# Reading a minibinder interface on a LuxR-type domain

A lone histidine stands out at this binding site, the only aromatic ring among aliphatic side chains, small polar groups and a few charges. It belongs to an HTH luxR-type domain-containing protein from Alphaproteobacteria, the target of a 93-residue helical minibinder. Every structure and outcome here was computed, and none was measured in a lab.

Target sequence: MLTKRETECLTWVASGKTAWEVAQILSISESTVIFHIENAKKKLAAATVTHAVALAVGRRLISIDLGL

Starting binder: SEEEEEEARKKLKRLMEKLERMLDRMEKNPDEIKEEDVIEAIEAFVEIVLAFKQLKRIAGGKDAFGGEIARRIRKAWKRLKEIEEKFEKKKQS

In silico complex, binder last:
């Protein structure tokens, strides 16, 4: 199961934010964001962040907000 | 730079064409769609979102983001959501 922080980090990345931007949004360090993203990748058995996002979206764990 | 912007535009164009071909195939052959096909299409879409945001950063964050590129991205997402919804209904029946 993804934690709340892992879900938040993946959700912002899915909208196109860099890890640094996510860190600013969540008021945490960039290394902490990377830690959450890597844990999410492991839990989803995904080799890349884009694949992790795709799996999370397909399993309805997160949604994509285009902001367009 | 102008070179960076041109490369970003070309990348976005290639990603859009790739996804659109995937969507075309899935719409023509809905009974052949597998879960991995849907996931692959979603991943291709995520790559487009990232490439679009990268282009926006290179171009200075201004202008034209409600234009033809953005409409094409929104259309592709709508097509993909409809395919995913139909796949989920079929999977459950």
């Amino acid at each position: 199961m993804l934690t709340k922080r892992e879900t938040e980090c993946l959700t912002w990345v899915a909208s196109g934010k860099t890890a640094w931007e996510v860190a600013q949004i969540l008021s945490i360090s960039e290394s902490t964001v990377i830690f959450h993203i890597e844990n999410a990748k492991k839990k989803l058995a995904a080799a890349t962040v884009t694949h992790a996002v795709a799996l999370a979206v397909g399993r309805r764990l997160i949604s994509i907000d285009l902001g367009l | 730079s102008e070179e960076e912007e041109e490369e970003a535009r070309k990348k976005l164009k290639r990603l859009m064409e790739k996804l659109e071909r995937m969507l075309d195939r899935m719409e023509k052959n809905p009974d052949e769609i597998k879960e991995e096909d849907v996931i692959e299409a979603i991943e291709a879409f995520v790559e487009i979102v990232l490439a679009f945001k990268q282009l926006k950063r290179i171009a200075g964050g201004k202008d034209a983001f409600g234009g033809e590129i953005a409409r094409r991205i929104r259309k592709a997402w709508k097509r993909l959501k409809e395919i995913e919804e139909k796949f989920e209904k079929k999977k459950q029946s």

The binder's second helix lay across the target's helices and a loop containing Gly16, while its third helix met the target's C-terminal stretch. A script chose the replacements, and each mutant was built on and compared with the incumbent, the best design up to that point.

## 1. L50V

As a result of L50V, predicted affinity held. Leu50, on the binder's second helix, had rested against the target's Gly16. The shorter valine only grazed Gly16 and Val13, which suggests that leucine's contact had been worth little. The starting design remained the incumbent.

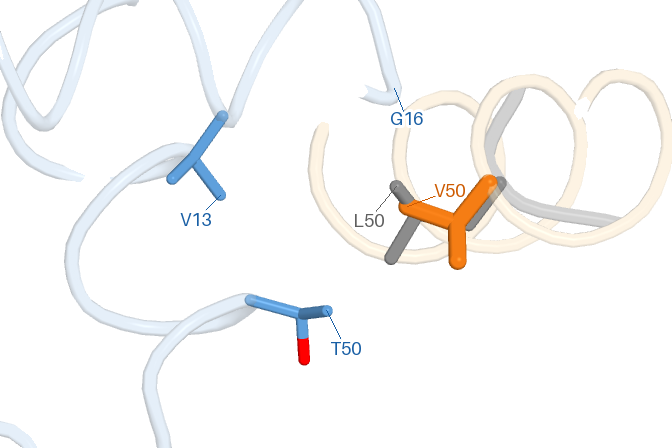
L50V beside the target's Val13, Gly16 and Thr50, with the old side chain in gray, the new one in orange and target residues in blue. These views use one predicted model apiece and draw its polar contacts as dashes; the discussion ignores those that don't recur across predictions.

## 2. W77I

In comparison to the incumbent, the binder carrying W77I showed a loss of predicted affinity. Trp77, on the third helix, had covered the target's Ile64 and Leu66, whereas isoleucine reached only Leu66. A broad ring probably spans this greasy patch better than a compact branched chain. Tryptophan stayed.

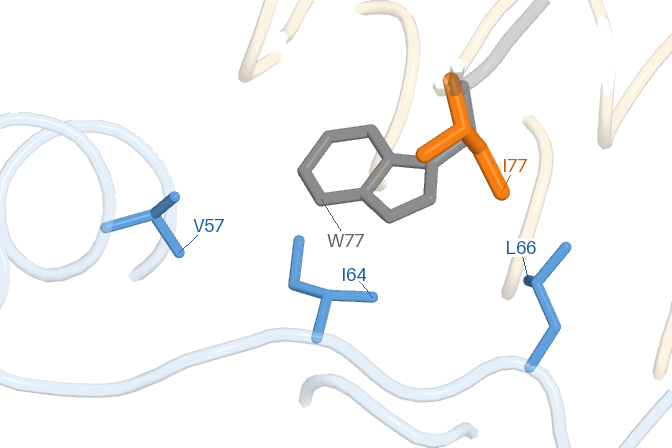
W77I with the target's Val57, Ile64 and Leu66.

## 3. L50K

With L50K in place, binding was expected to stay level. Lysine gave up the contact with the target's Gly16 and hydrogen-bonded to the target's Thr50. Meanwhile, the binder's Glu43 lost its hydrogen bonds to that threonine and to the backbone of His51, and the binder's Arg74 stopped packing against the target's Leu68. Gain and losses may have cancelled, and the mutant was set aside.

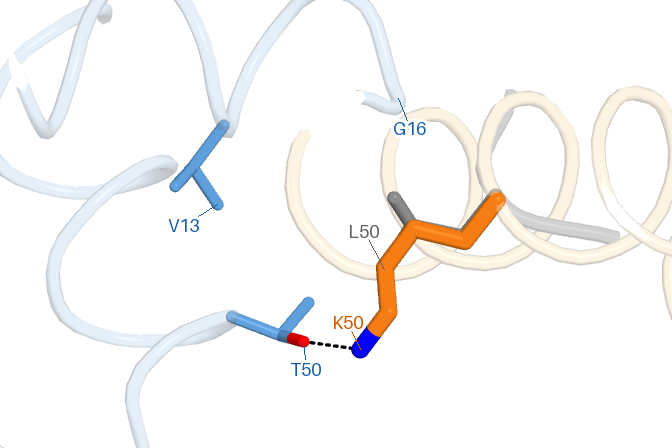
L50K with the target's Val13, Gly16 and Thr50.

## 4. F45W and K53M

As a result of F45W and K53M, modelled affinity decreased. Both second-helix positions kept their target partners: Ile64 and Leu66 for position 45, Gly16 for position 53. The binder's Val49 gained contact with Leu66, but its Trp77 lost it. The larger ring at 45 may have crowded Trp77, although the methionine could also have contributed. Neither replacement was kept.

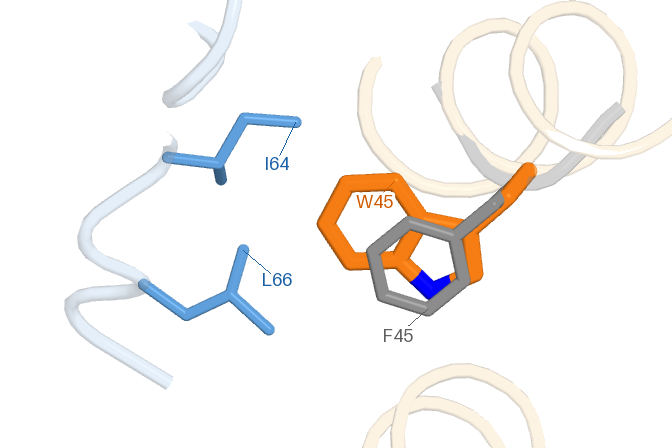
F45W with the target's Ile64 and Leu66.

## 5. E43L

Compared with the incumbent, the E43L mutant showed a large loss of predicted affinity. Glu43, on the second helix, had hydrogen-bonded to the target's Thr50 and to both the side chain and backbone of His51. Leucine still leaned on Thr50 and Ala54 but lost His51 altogether, and the binder's Ile39 slipped off Ala54.

A carboxylate suits a cluster of hydrogen-bond donors, and a hydrocarbon probably left them unsatisfied. Glutamate stayed.

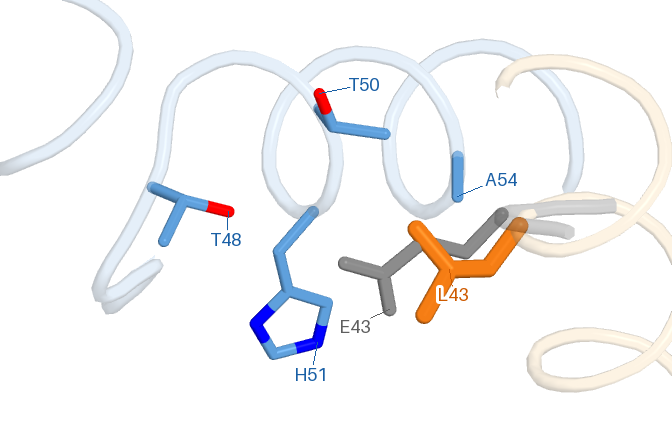
E43L with the target's Thr48, Thr50, His51 and Ala54.

## 6. V49I

Once V49I was introduced, binding was expected to increase. Valine at this second-helix position had touched the target's Ser15. Isoleucine, one carbon larger, kept that contact and also reached Leu66, apparently filling a hydrophobic gap without displacing its neighbors. This mutant became the incumbent.

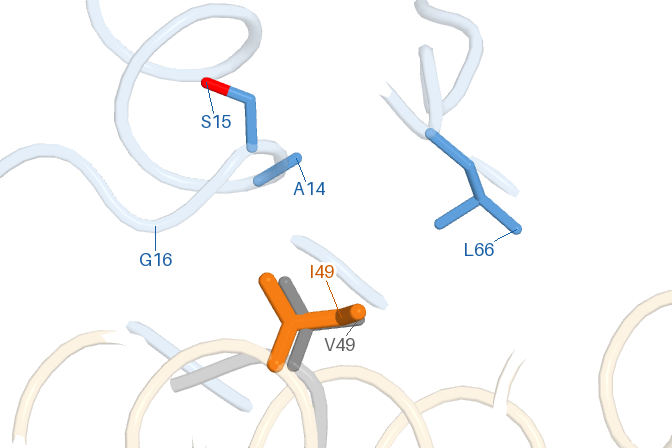
V49I with the target's Ala14, Ser15, Gly16 and Leu66.

## 7. I42L

I42L left predicted affinity about where it was. Like isoleucine, leucine at this second-helix position sat against the target's Ala54 and Val57, so the patch seemed to accept either shape. The binder's Glu43 also picked up a hydrogen bond to the target's Thr48, without evident benefit. The incumbent kept Ile42.

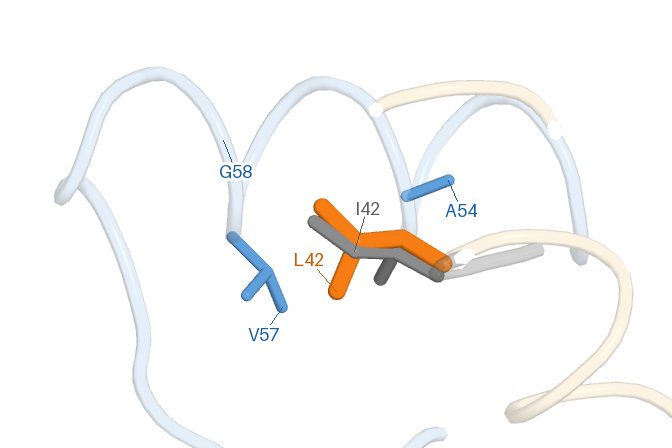
I42L with the target's Ala54, Val57 and Gly58.

## 8. I42Q and E84K

Relative to the incumbent, the binder carrying I42Q and E84K showed a steep fall in computed affinity. Gln42 held on to the target's Ala54 but lost Val57. On the third helix, Glu84 had formed a salt bridge with the target's Arg60, and lysine merely brushed Val57 instead. The binder's Ile39 also left Ala54, and its Glu43 lost hydrogen bonds to the target's Thr50 and His51 backbone.

An amide on a nonpolar patch and a positive charge near arginine were both plausible causes, and this mutant could not separate them. Both were discarded.

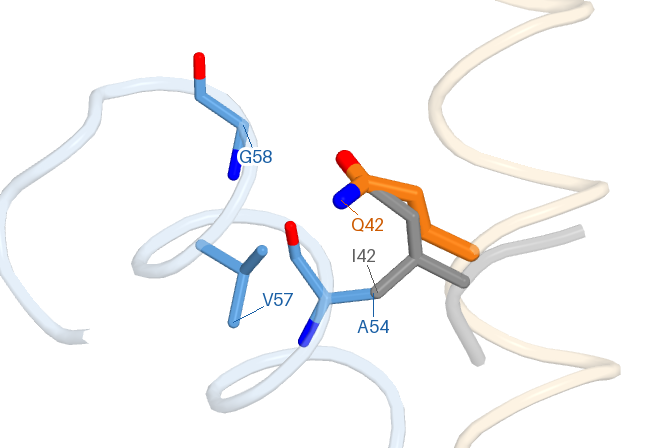
I42Q with the target's Ala54, Val57 and Gly58.

## 9. I39V

With I39V, binding was expected to weaken. Both residues at this second-helix position packed against the target's Ala54 and Leu55, so the contacts alone did not explain the loss. Valine may simply have buried less surface. Ile39 was retained.

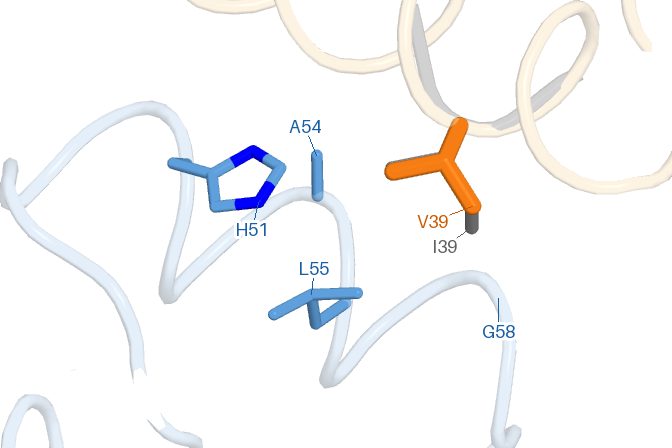
I39V with the target's His51, Ala54, Leu55 and Gly58.

## 10. G61S and W77K

As a result of G61S and W77K, predicted affinity dropped sharply. Position 61, in a binder loop, made no lasting target contact as either residue. Lys77 touched the target's Leu66 but abandoned Ile64. The binder's Lys53 gained a hydrogen bond to the Leu66 backbone, while the salt bridge from its Glu84 to the target's Arg60 disappeared.

Losing the ring's coverage fitted the W77I result, though serine may also have strained a loop that relied on glycine's flexibility. The incumbent stood.

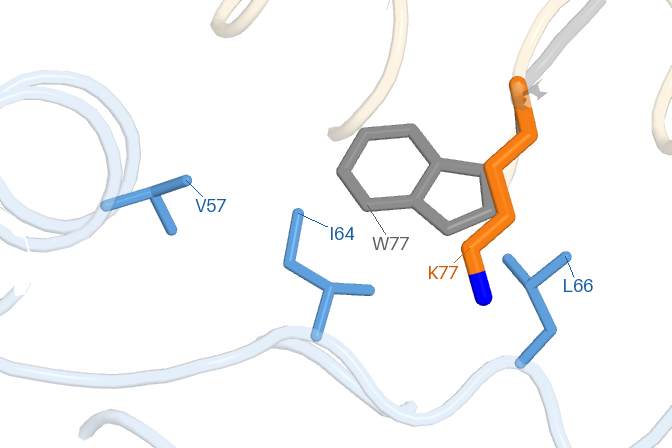
W77K with the target's Val57, Ile64 and Leu66.

## 11. I39H and I49V

In comparison to the incumbent, the binder carrying I39H and I49V showed a large loss of predicted affinity. It had no reliable modelled position on the target, so no new contacts could be read. Previously, Ile39 had met the target's Ala54 and Leu55, and Ile49 its Ser15 and Leu66.

Since I49V only restored the starting residue, suspicion fell mainly on histidine, a polar ring facing an aliphatic surface. Both isoleucines stayed.

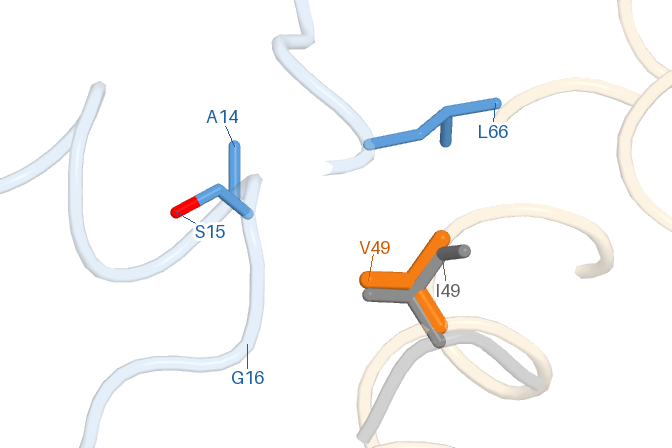
I49V with the target's Ala14, Ser15, Gly16 and Leu66.

## 12. E47Q and L50F

Once E47Q and L50F were combined, binding was expected to increase. On the second helix, Gln47 lay against the target's Thr50 just as glutamate had. Phe50 extended leucine's contact with the target's Gly16 to include Val13 and Thr50.

Glycine has no side chain, leaving backbone on which a flat ring can lie. That made phenylalanine an appealing explanation, but removing the charge at 47 may also have helped. The pair went forward in the new incumbent.

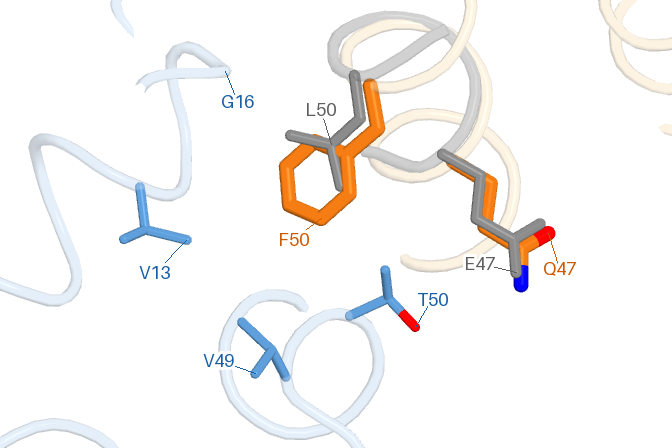
L50F and E47Q with the target's Val13, Gly16, Val49 and Thr50.

## 13. I73M

After I73M, modelled affinity held steady. Isoleucine and methionine both packed from the third helix against the target's C-terminal Leu68. A chain end is often mobile, which may explain why either hydrophobic shape served. Ile73 remained.

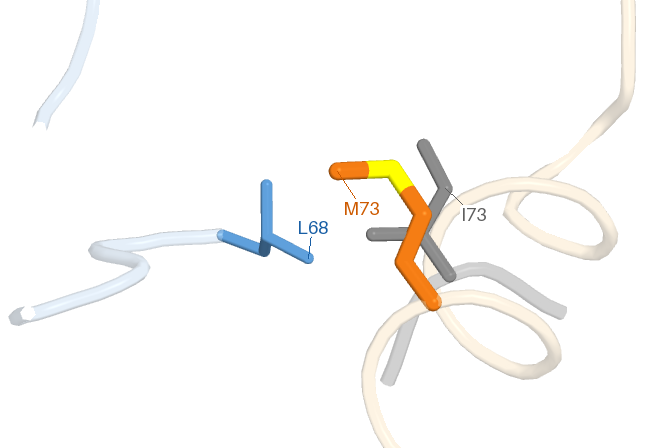
I73M with the target's Leu68.

## 14. F50A

Against the incumbent, the F50A mutant showed a loss of predicted affinity. Alanine scarcely reached the target's Gly16 and gave up Val13 and Thr50. Because the binder's Gln47 was unchanged, this isolated a benefit of phenylalanine over alanine, probably from its wider coverage, without settling what E47Q had contributed. Phe50 stayed.

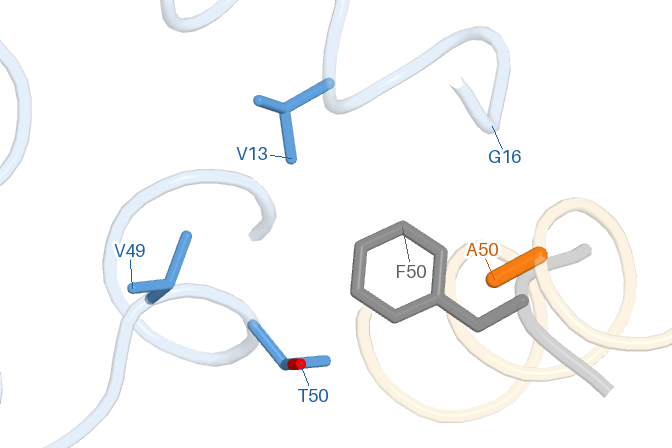
F50A with the target's Val13, Gly16, Val49 and Thr50.

## 15. G66V

With G66V, binding was expected to stay level. This binder loop position made no persistent target contact before or after, so the added bulk seemed to be tolerated but unused. Glycine was kept.

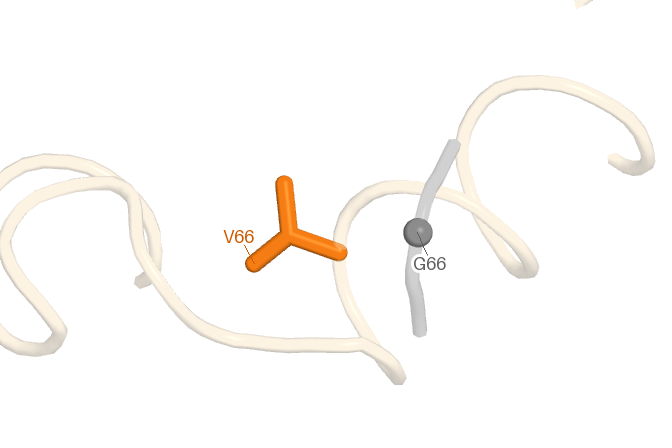
G66V, with the old binder laid onto the new pose and no target residue close enough to draw.

## 16. F45Y and K53I

As a result of F45Y and K53I, predicted affinity decreased steeply. Tyr45 kept the target's Leu66 but lost Ile64, and Ile53 made only glancing contact with the target's Gly16. The binder's Ile49 also came away from Ser15, and its Trp77 from Leu66.

Tyrosine's hydroxyl may have fitted poorly among hydrophobic neighbors, or isoleucine may have lacked lysine's reach. As in mutant 4, the two positions changed together, so neither could be blamed alone. Both replacements were dropped.

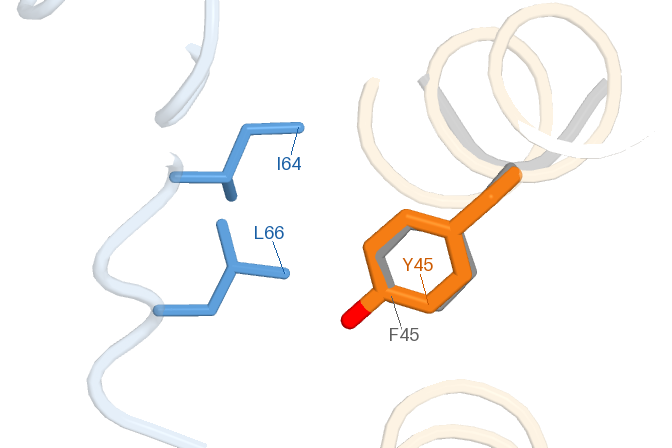
F45Y with the target's Ile64 and Leu66.

## What this target wants

The best design was mutant 12, carrying E47Q, V49I and L50F. Its interface was modelled with confidence, and it was predicted to bind better than the starting design.

Final binder: SEEEEEEARKKLKRLMEKLERMLDRMEKNPDEIKEEDVIEAIEAFVQIIFAFKQLKRIAGGKDAFGGEIARRIRKAWKRLKEIEEKFEKKKQS

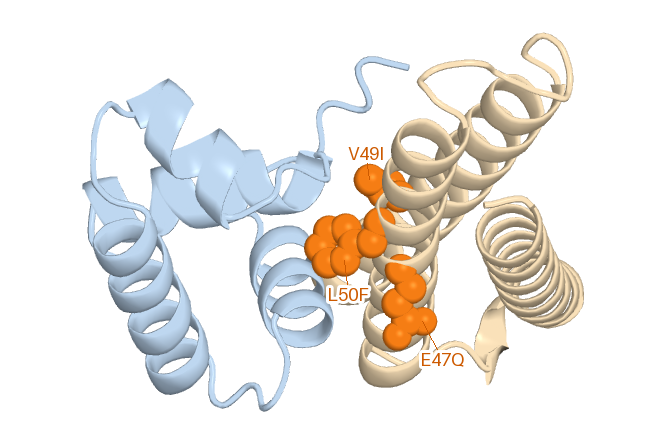
The final complex, with the target in pale blue, the binder in pale orange and side chains that differ from the start as orange spheres.

The predictions favored a polar anchor surrounded by well-fitted hydrophobic side chains. The anchor was the binder's Glu43, which in the final model hydrogen-bonded to the target's Thr48, Thr50 and His51. Beside it, the target's Ala54, Leu55 and Val57 suited isoleucine at binder position 39 and isoleucine or leucine at 42.

Around the target's Ile64 and Leu66, the models preferred Trp77 and Ile49 on the binder. Over the target's Val13, Gly16 and Thr50, they favored Phe50, with Gln47 alongside. Phe45, Lys53 and Glu84, the partner of the target's Arg60, looked worth keeping, though each was changed only as part of a pair. The binder's Val46, Phe52, Arg57 and Arg74 also made contacts but were never varied, while positions 66 and 73 each tolerated the replacement tried.

The predictions argued against swapping the glutamate anchor for a hydrocarbon, shrinking Ile39 or Trp77, and trimming Phe50 to alanine. Less directly, they also discouraged polar or charged side chains at binder positions 39, 42 and 77, where the target offered mostly nonpolar surface.